# Tuning a nanobody against a thioredoxin family protein

The target is a thioredoxin family protein from Bacteroidota.

Target sequence: MTPETLSELKNNEPAVMLYFHNDVCGVCKVLWPKVEALMRERFPLIKVVRVDANESRELAGQIQMMSIPGLLLYMDGHEYYRGNGMVSMSQMEEQIARPYHLMFDQA

Starting nanobody, numbered sequentially along the chain: QVQLVESGGGLAKPGGSLRLSCVATGTVNKIIRMGWYRQAPGKDRELVAEIGVLGFTNYADSVKGRFTISRDDAKNAVYLQMSDLKSEDTAVYYCNIITFDLNPEDRRFYDYWGQGTRVTVSS

Structure prediction before any mutation:
């Protein structure tokens, strides 16, 4: 993923989460199933994109993603949530729920 | 079918104030962004101000500190409070909204435009 590709993604989706990983990251392998399940079950309208950190070094530098696993949520083109390492699913859900409902609830 | 009804334009003196209003009807989708553009005679349409559903705002440099945008999502309305008006603010002002279709087969942004309301600032 390049900075240009991220810009296009933010322009085409109201909400996008990036999940930064690589194949040798043990914490990434443990965390991903939890993140995938939470996002699918509670926040299905947020597009989730897996990003290989080794293939995305320019992007990681520009957005200051300094470690993996890394999570970065954009809503309406703006950063709304950032997490690194073994994040709490309940804390992540709590932080995402309000802006999600503000953006996607029809009333 | 989506309709935008603009009001609040008119004649003002330099240093004066006007408040523009725009109400959207007929949308079934959440309105992601609302805003105002303007077009002076012989010039391109330019962004004046916009406000997102999460409260983020963006202003043209020429209006910062003089104009304030706000939205009322219960009414599907956007407002532009114009203060310290100048002759260069003379233009037709257009309301714009952006919605997003969540249908899996048609996930994309749609934009809608008002007919315009004239603002004239003259001594």
């Amino acid at each position: 993923m390049t900075p240009e590709t991220l810009s296009e993604l933010k322009n085409n989706e109201p909400a996008v989460m990036l999940y930064f990983h690589n194949d040798v990251c043990g914490v990434c392998k443990v965390l991903w199933p939890k993140v995938e399940a939470l996002m699918r079950e509670r926040f299905p309208l947020i597009k989730v994109v897996r990003v290989d950190a080794n293939e995305s070094r320019e992007l990681a530098g520009q957005i200051q993603m300094m470690s993996i696993p890394g999570l970065l949520l954009y809503m309406d083109g703006h950063e709304y949530y950032r997490g690194n390492g073994m994040v709490s699913m309940s804390q992540m859900e709590e932080q995402i729920a309000r802006p999600y409902h503000l953006m996607f609830d029809q009333a | 079918q989506v309709q935008l009804v603009e009001s609040g334009g008119g004649l003002a003196k330099p240093g004066g104030s006007l408040r523009l209003s725009c109400v959207a009807t007929g949308t079934v989708n959440k309105i992601i962004r609302m805003g105002w553009y303007r077009q002076a005679p012989g010039k391109d349409r330019e962004l004046v101000a916009e406000i997102g559903v999460l409260g983020f705002t963006n202003y043209a440099d020429s209006v910062k500190g003089r104009f304030t945008i706000s939205r009322d999502d219960a009414k599907n309305a956007v407002y532009l409070q114009m203060s310290d008006l100048k002759s260069e603010d003379t233009a037709v002002y257009y309301c714009n909204i952006i919605t997003f279709d969540l249908n899996p087969e048609d996930r994309r942004f749609y934009d809608y435009w008002g007919q315009g309301t004239r603002v004239t600032v003259s001594s």

All structures and mutation effects here are predicted by computation rather than measured.

## Step 1: R33K/L102N

What happens with lysine in CDR1 and asparagine in CDR3?

Result: The variant ranks worse and cannot be placed reliably on the target. In the parent sequence, R33 forms a salt bridge with target D76, and binder L102 rests against target F104. Lysine keeps the charge, while asparagine is a polar substitute for a hydrophobic contact, but either could be responsible.

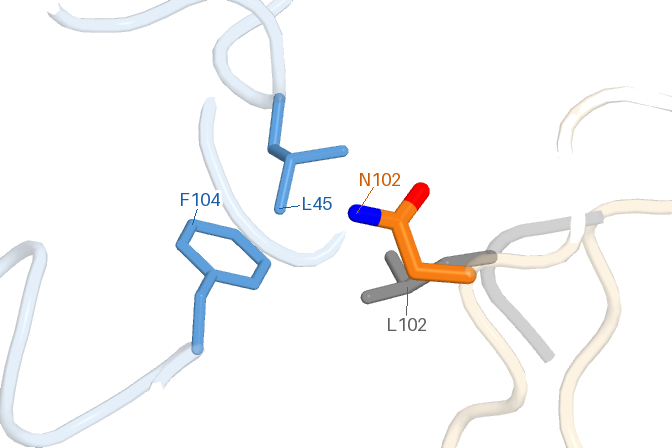
Binder L102N near target L45 and F104, overlaid on the earlier pose, with the old side chain gray, the new one orange and target residues blue. Throughout, dashed lines are the polar contacts of just the one model drawn; the text counts only contacts that most of the models share.

## Step 2: F56W

Does a larger ring in CDR2 matter?

Result: Computed binding is essentially unchanged, so the parent sequence stays. F56 lies against target H78 and Y80. Tryptophan keeps H78 and hydrogen-bonds to target D76 but leaves Y80, apparently an even trade.

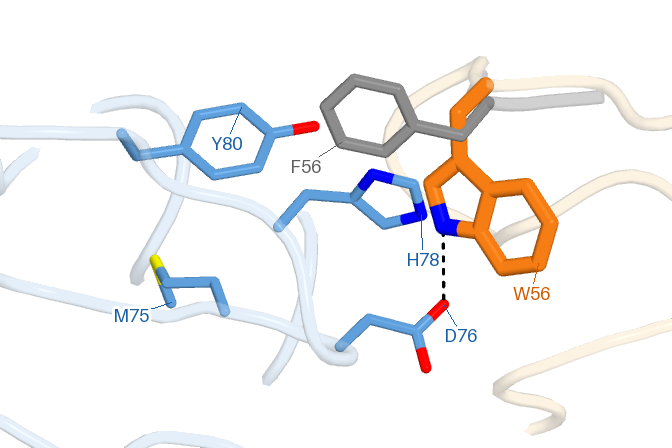
Binder F56W with target M75, D76, H78 and Y80.

## Step 3: R33L/F109I

How do aliphatic side chains fare in CDR1 and CDR3?

Result: They rank far worse, with no dependable binding pose. Leucine cannot replace the salt bridge from R33 to target D76, and isoleucine lacks the flat ring that F109 spreads over target N11 through P14.

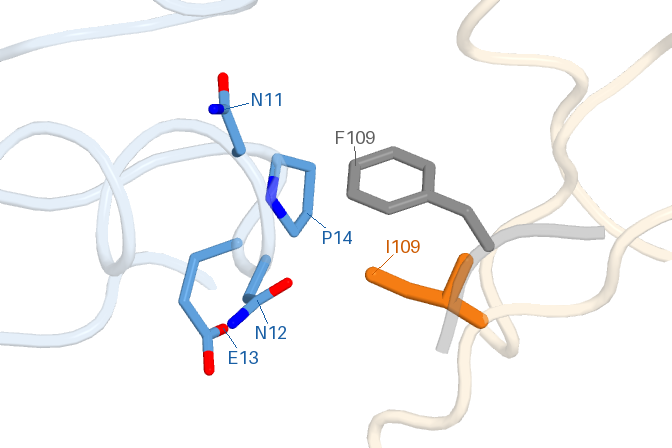
Binder F109I with target N11, N12, E13 and P14.

## Step 4: N29S/L54D/L102F/F109G

What follows from changing all three CDRs at once?

Result: Computed binding goes down sharply, and the pose becomes uncertain. Binder L54 normally sits among target M75, Y80, P99, L102 and M103, a hydrophobic patch where aspartate is probably costly. F109G also removes a contacting ring, and L102F enlarges the binder's contact with target F104. Binder N29 has no lasting contact to lose.

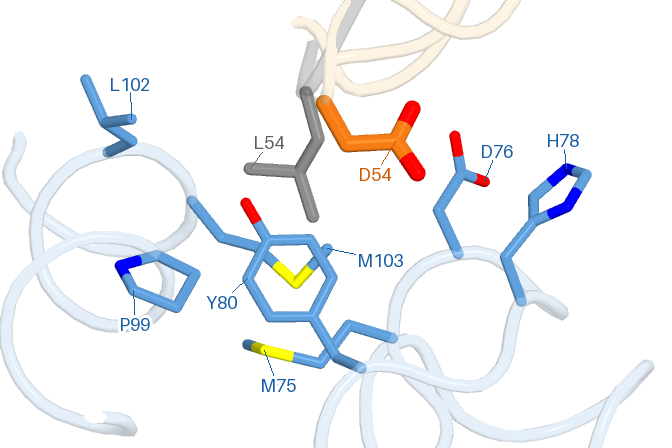
Binder L54D overlaid on the earlier pose, with target residues including M75, Y80 and M103.

## Step 5: N29Q/I32Y/G52K/L102F

Is there room for larger side chains across the loops?

Result: The combination is expected to hurt. Binder Y32 reaches target P14, K52 meets target D76, and F102 touches target L45 and F104, while Q29 stays free. The CDR2 backbone gains hydrogen bonds to D76, but the binder's R33 salt bridge goes, as do its K30 contact with target M103 and L54 contact with target P99. The losses may outweigh the gains.

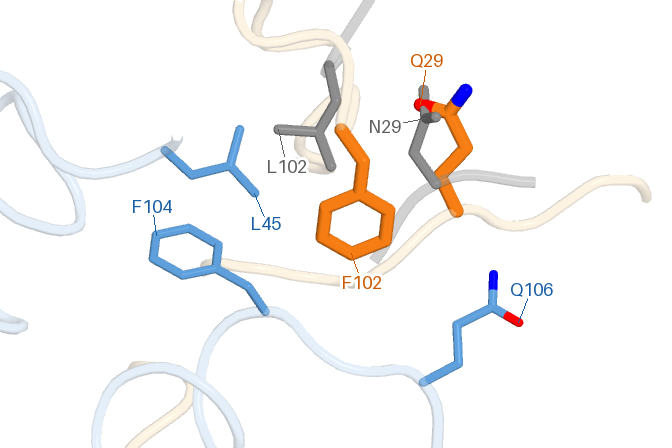
Binder L102F and N29Q with target L45, F104 and Q106, the old binder overlaid on the new pose.

## Step 6: L54I/F56L/F109Y

Are conservative substitutions interchangeable here?

Result: This set ranks much worse and yields no trustworthy pose. Isoleucine branches differently from L54 in the target's hydrophobic patch, L56 drops the ring facing target H78 and Y80, and Y109 adds a hydroxyl near target N11 through P14. Shape may matter as much as chemical class.

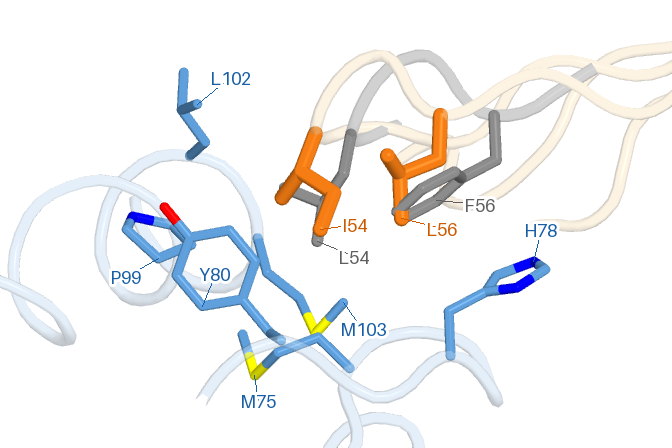
Binder L54I and F56L with target M75, H78, Y80, P99, L102 and M103.

## Step 7: V28I/F109L

What about isoleucine in CDR1 with leucine in CDR3?

Result: The ranking holds about level, and neither mutation is kept. Binder I28 makes no steady contact, and L109 covers only target N12 and P14. Binder R107 loses its salt bridge to target E13 but meets target L45, while F100 gains target F104, which may compensate.

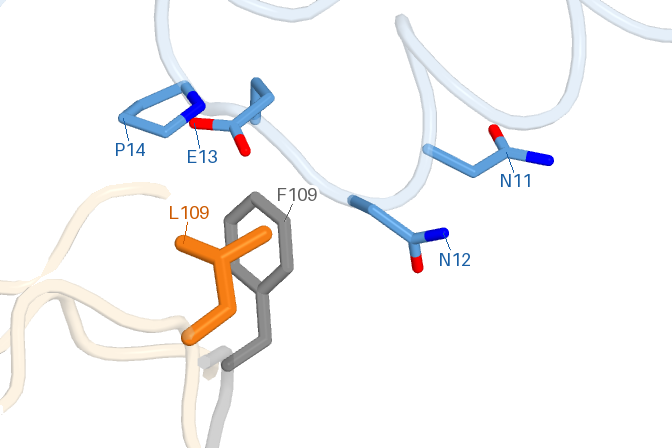
Binder F109L with target N11, N12, E13 and P14.

## Step 8: G52F/V53A/F56W

How does the design respond to a reshaped CDR2?

Result: Computed binding goes up, and this becomes the parent sequence. Binder F52 lies against target D76, which G52 only grazes. A53 retains the contact with target M103, and W56 hydrogen-bonds to target Y80. The backbone of binder A53 and L54 now hydrogen-bonds to D76, whose carboxylate suits such donors. This seems to offset losing the R33 salt bridge and binder K30's hydrogen bond to target L102.

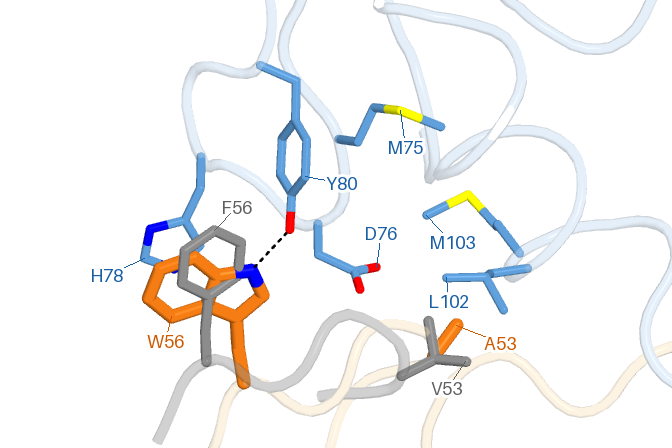
Binder F56W and V53A with target residues including D76, H78, Y80 and M103.

## Step 9: K30V/G55H/P104M/R107F

What if two positive charges, a glycine and a proline are replaced?

Result: The variant ranks far worse, without a reliable pose. Phenylalanine cannot reproduce R107's salt bridge to target E13 or its hydrogen bond to the target L45 backbone. Binder P104 rests on target P44 and L45, K30 on target M103, and G55 skirts target D76. Replacing glycine and proline may also disturb loop shape.

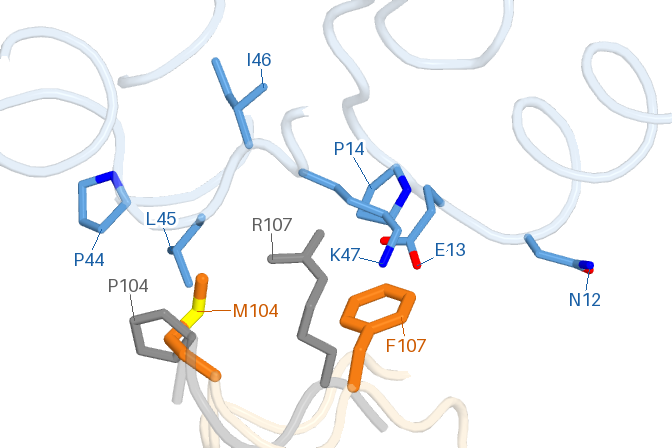
Binder R107F and P104M overlaid on the earlier pose, with target residues including E13, P44, L45 and K47.

## Step 10: L54F/R107K

Does it suffice to keep position 54 hydrophobic and position 107 positive?

Result: Computed binding falls steeply, and no convincing pose emerges. Phenylalanine may fit the patch around target M75 less well than leucine, and lysine has fewer hydrogen-bond donors than arginine to share between target E13 and L45.

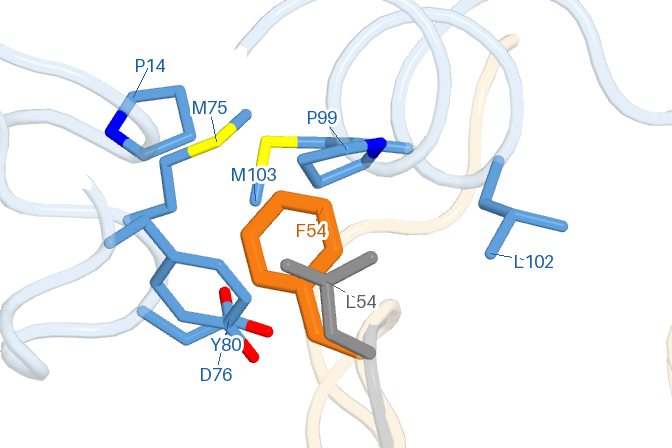
Binder L54F overlaid on the earlier pose, with target residues including M75, Y80 and M103.

## Step 11: A53H/L54D/R107K

How does a more polar CDR2 fare alongside lysine in CDR3?

Result: It is expected to hurt greatly, and its placement is uncertain. Histidine adds bulk beside target M103, while aspartate puts a negative charge in the hydrophobic patch and near target D76. R107K again alters the partner of target E13, so the causes remain entangled.

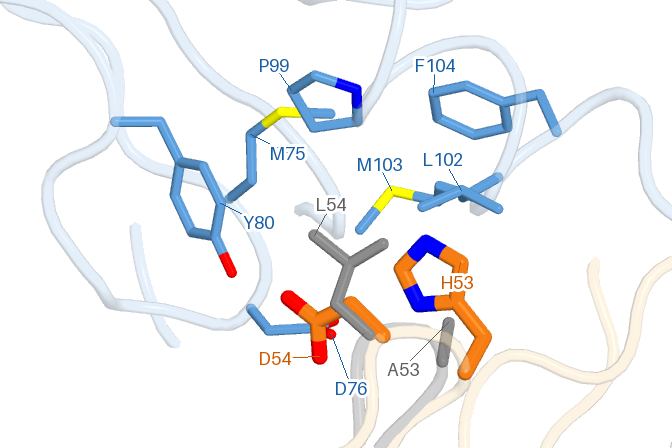
Binder L54D and A53H overlaid on the earlier pose, with target residues including M75, D76 and M103.

## Step 12: F52G

What does restoring glycine in CDR2 do?

Result: The reversion ranks worse. Position 52 nearly loses touch with target D76, and the backbone hydrogen bonds from binder A53 and L54 disappear, although the R33 salt bridge returns. This isolates a contribution from F52, which probably helps seat CDR2 around D76.

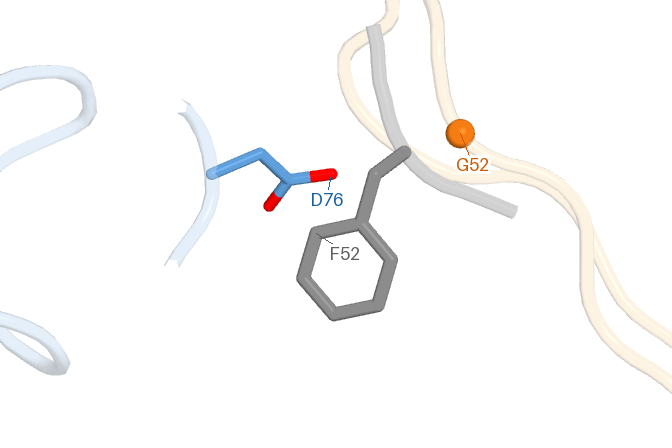
Binder F52G with target D76.

## Step 13: I32W

What does tryptophan do at this CDR1 position?

Result: Computed binding goes up, and W32 joins the parent sequence. Isoleucine only brushes target P14, whereas tryptophan covers target N12, E13 and P14 and hydrogen-bonds to target D76. Its broad ring and NH donor appear to link these regions, outweighing contacts lost by binder P104 and F109.

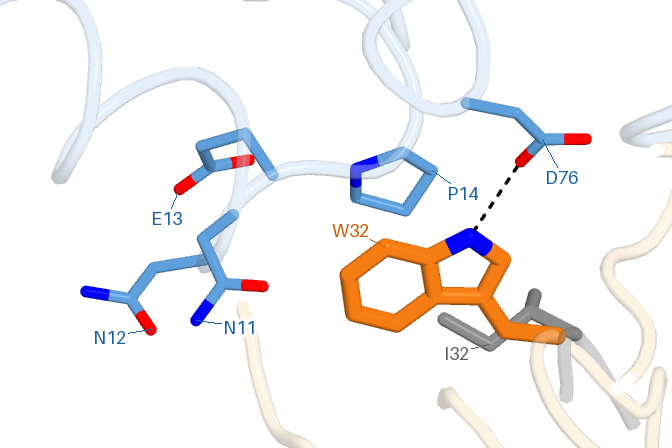
Binder I32W with target N11, N12, E13, P14 and D76.

## Step 14: N29R/K30V/L102T/F109L

How do these changes to CDR1 and CDR3 combine?

Result: They rank better and are all carried forward. Binder V30 exchanges lysine's backbone hydrogen bond with target D105 for hydrophobic contact with target F104. T102 settles on target L45, L109 touches target N12 and P14, and R29 has no steady partner. Binder I31 gains a backbone hydrogen bond to target Q106, while R107 loses its salt bridge. Closer packing may explain the gain, but no single mutation can be credited.

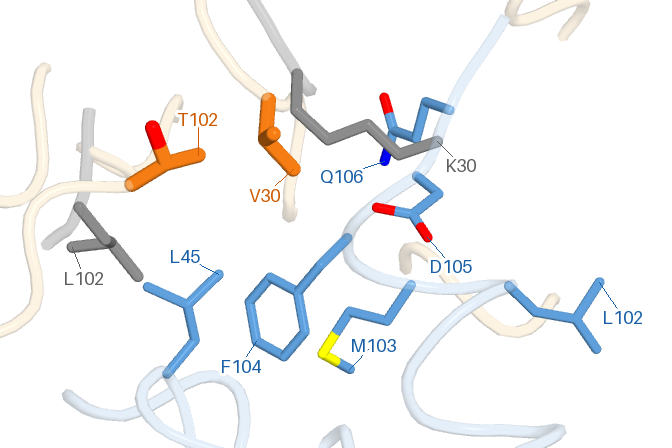
Binder K30V and L102T with target residues including L45, F104, D105 and Q106.

## Step 15: V28I/F100W

What comes of enlarging two hydrophobic residues?

Result: The pair is expected to help and enters the parent sequence. Binder F100 touches target P14 and F104, whereas W100 lies against target L45 and F104, a good match for a large ring. R107 regains its salt bridge to target E13. Binder I28 remains out of contact, making tryptophan the likelier, though unproven, contributor.

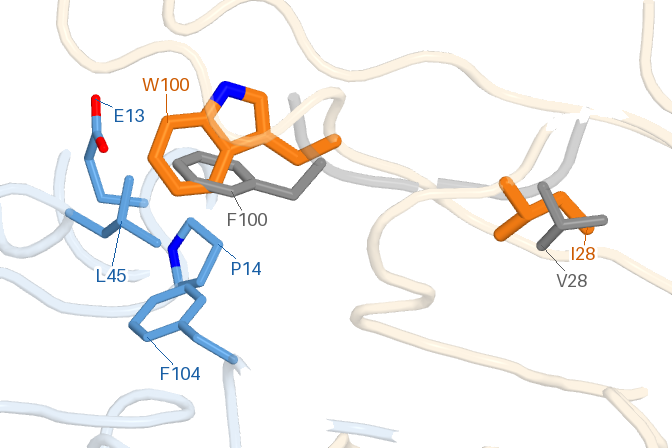
Binder F100W and V28I with target E13, P14, L45 and F104.

## Step 16: V30K/F52G/A53V

What happens when three starting residues return?

Result: Computed binding goes down substantially. Binder G52 hardly reaches target D76, and binder I31 and framework D73 lose target Q106. Yet V53 keeps its backbone hydrogen bond to D76, and K30 touches target F104 and bonds to target D105. Losing F52 fits step 12, but the contacts do not fully explain so large a drop.

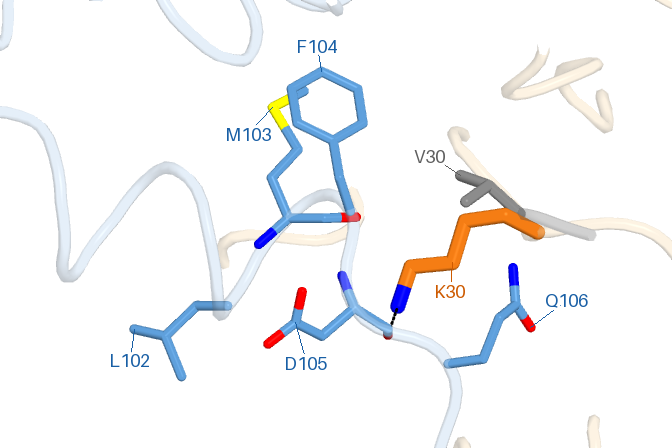
Binder V30K with target L102, M103, F104, D105 and Q106.

## Step 17: A53Y/W56T/P104Y

Can the aromatic rings be redistributed across CDR2 and CDR3?

Result: This arrangement ranks much worse and has no credible pose. Threonine cannot match W56's reach across target D76, H78 and Y80. The tyrosines may crowd target M103 and L45, which compact binder A53 and P104 touch in the parent sequence.

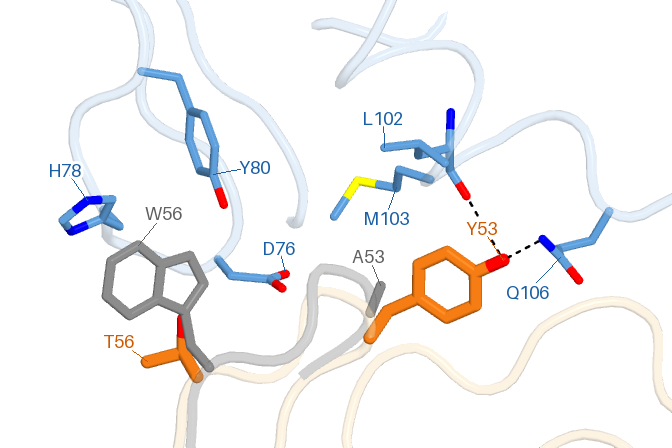
Binder A53Y and W56T with target residues including D76, H78, Y80 and M103.

## Step 18: L54F/R107G

What if phenylalanine in CDR2 accompanies glycine in CDR3?

Result: Computed binding drops heavily. Binder F54 still occupies the hydrophobic patch and keeps its backbone hydrogen bond to target D76, though W56 no longer packs against target Y80. G107 gives up arginine's contacts with target E13, L45 and K47. That loss is the more visible explanation, but F54 may share the blame.

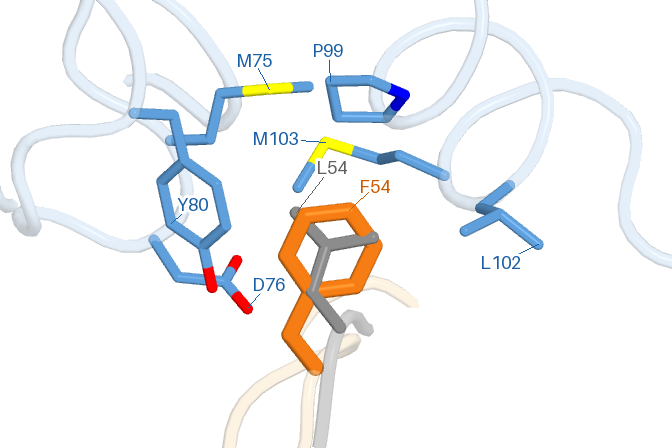
Binder L54F with target M75, D76, Y80, P99, L102 and M103.

## What this target wants from a binder

The best design comes from step 15. It ranks far better than the start and has a confidently predicted interface.

Final sequence: QVQLVESGGGLAKPGGSLRLSCVATGTIRVIWRMGWYRQAPGKDRELVAEIFALGWTNYADSVKGRFTISRDDAKNAVYLQMSDLKSEDTAVYYCNIITWDTNPEDRRLYDYWGQGTRVTVSS

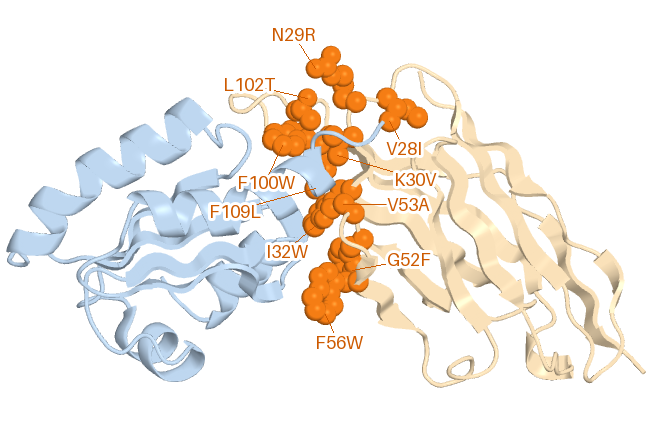
The final complex, with the target pale blue, the binder pale orange and side chains that differ from the start as orange spheres.

The predictions favor surrounding target D76 with aromatic side chains and hydrogen-bond donors. Binder W32, which also covers target N11 through P14, and F52 have the clearest support, since each is tested alone. A small A53 and the ring of W56 accompany them, and the CDR2 backbone bonds to D76.

The target's hydrophobic surfaces are best matched by binder L54 among target M75, Y80, L102 and M103, and by binder V30 and W100 against target F104. Compact binder T102 and P104 line target L45, and L109 suffices beside target P14. Arginine is favored at binder position 107, facing target E13 and the L45 backbone, although its salt bridge can lapse without a worse ranking.

The predictions argue against removing F52, adding bulk at binder position 53, or replacing L54 or R107, even conservatively. Apart from F52, these warnings rest on combined mutations, so individual costs remain uncertain.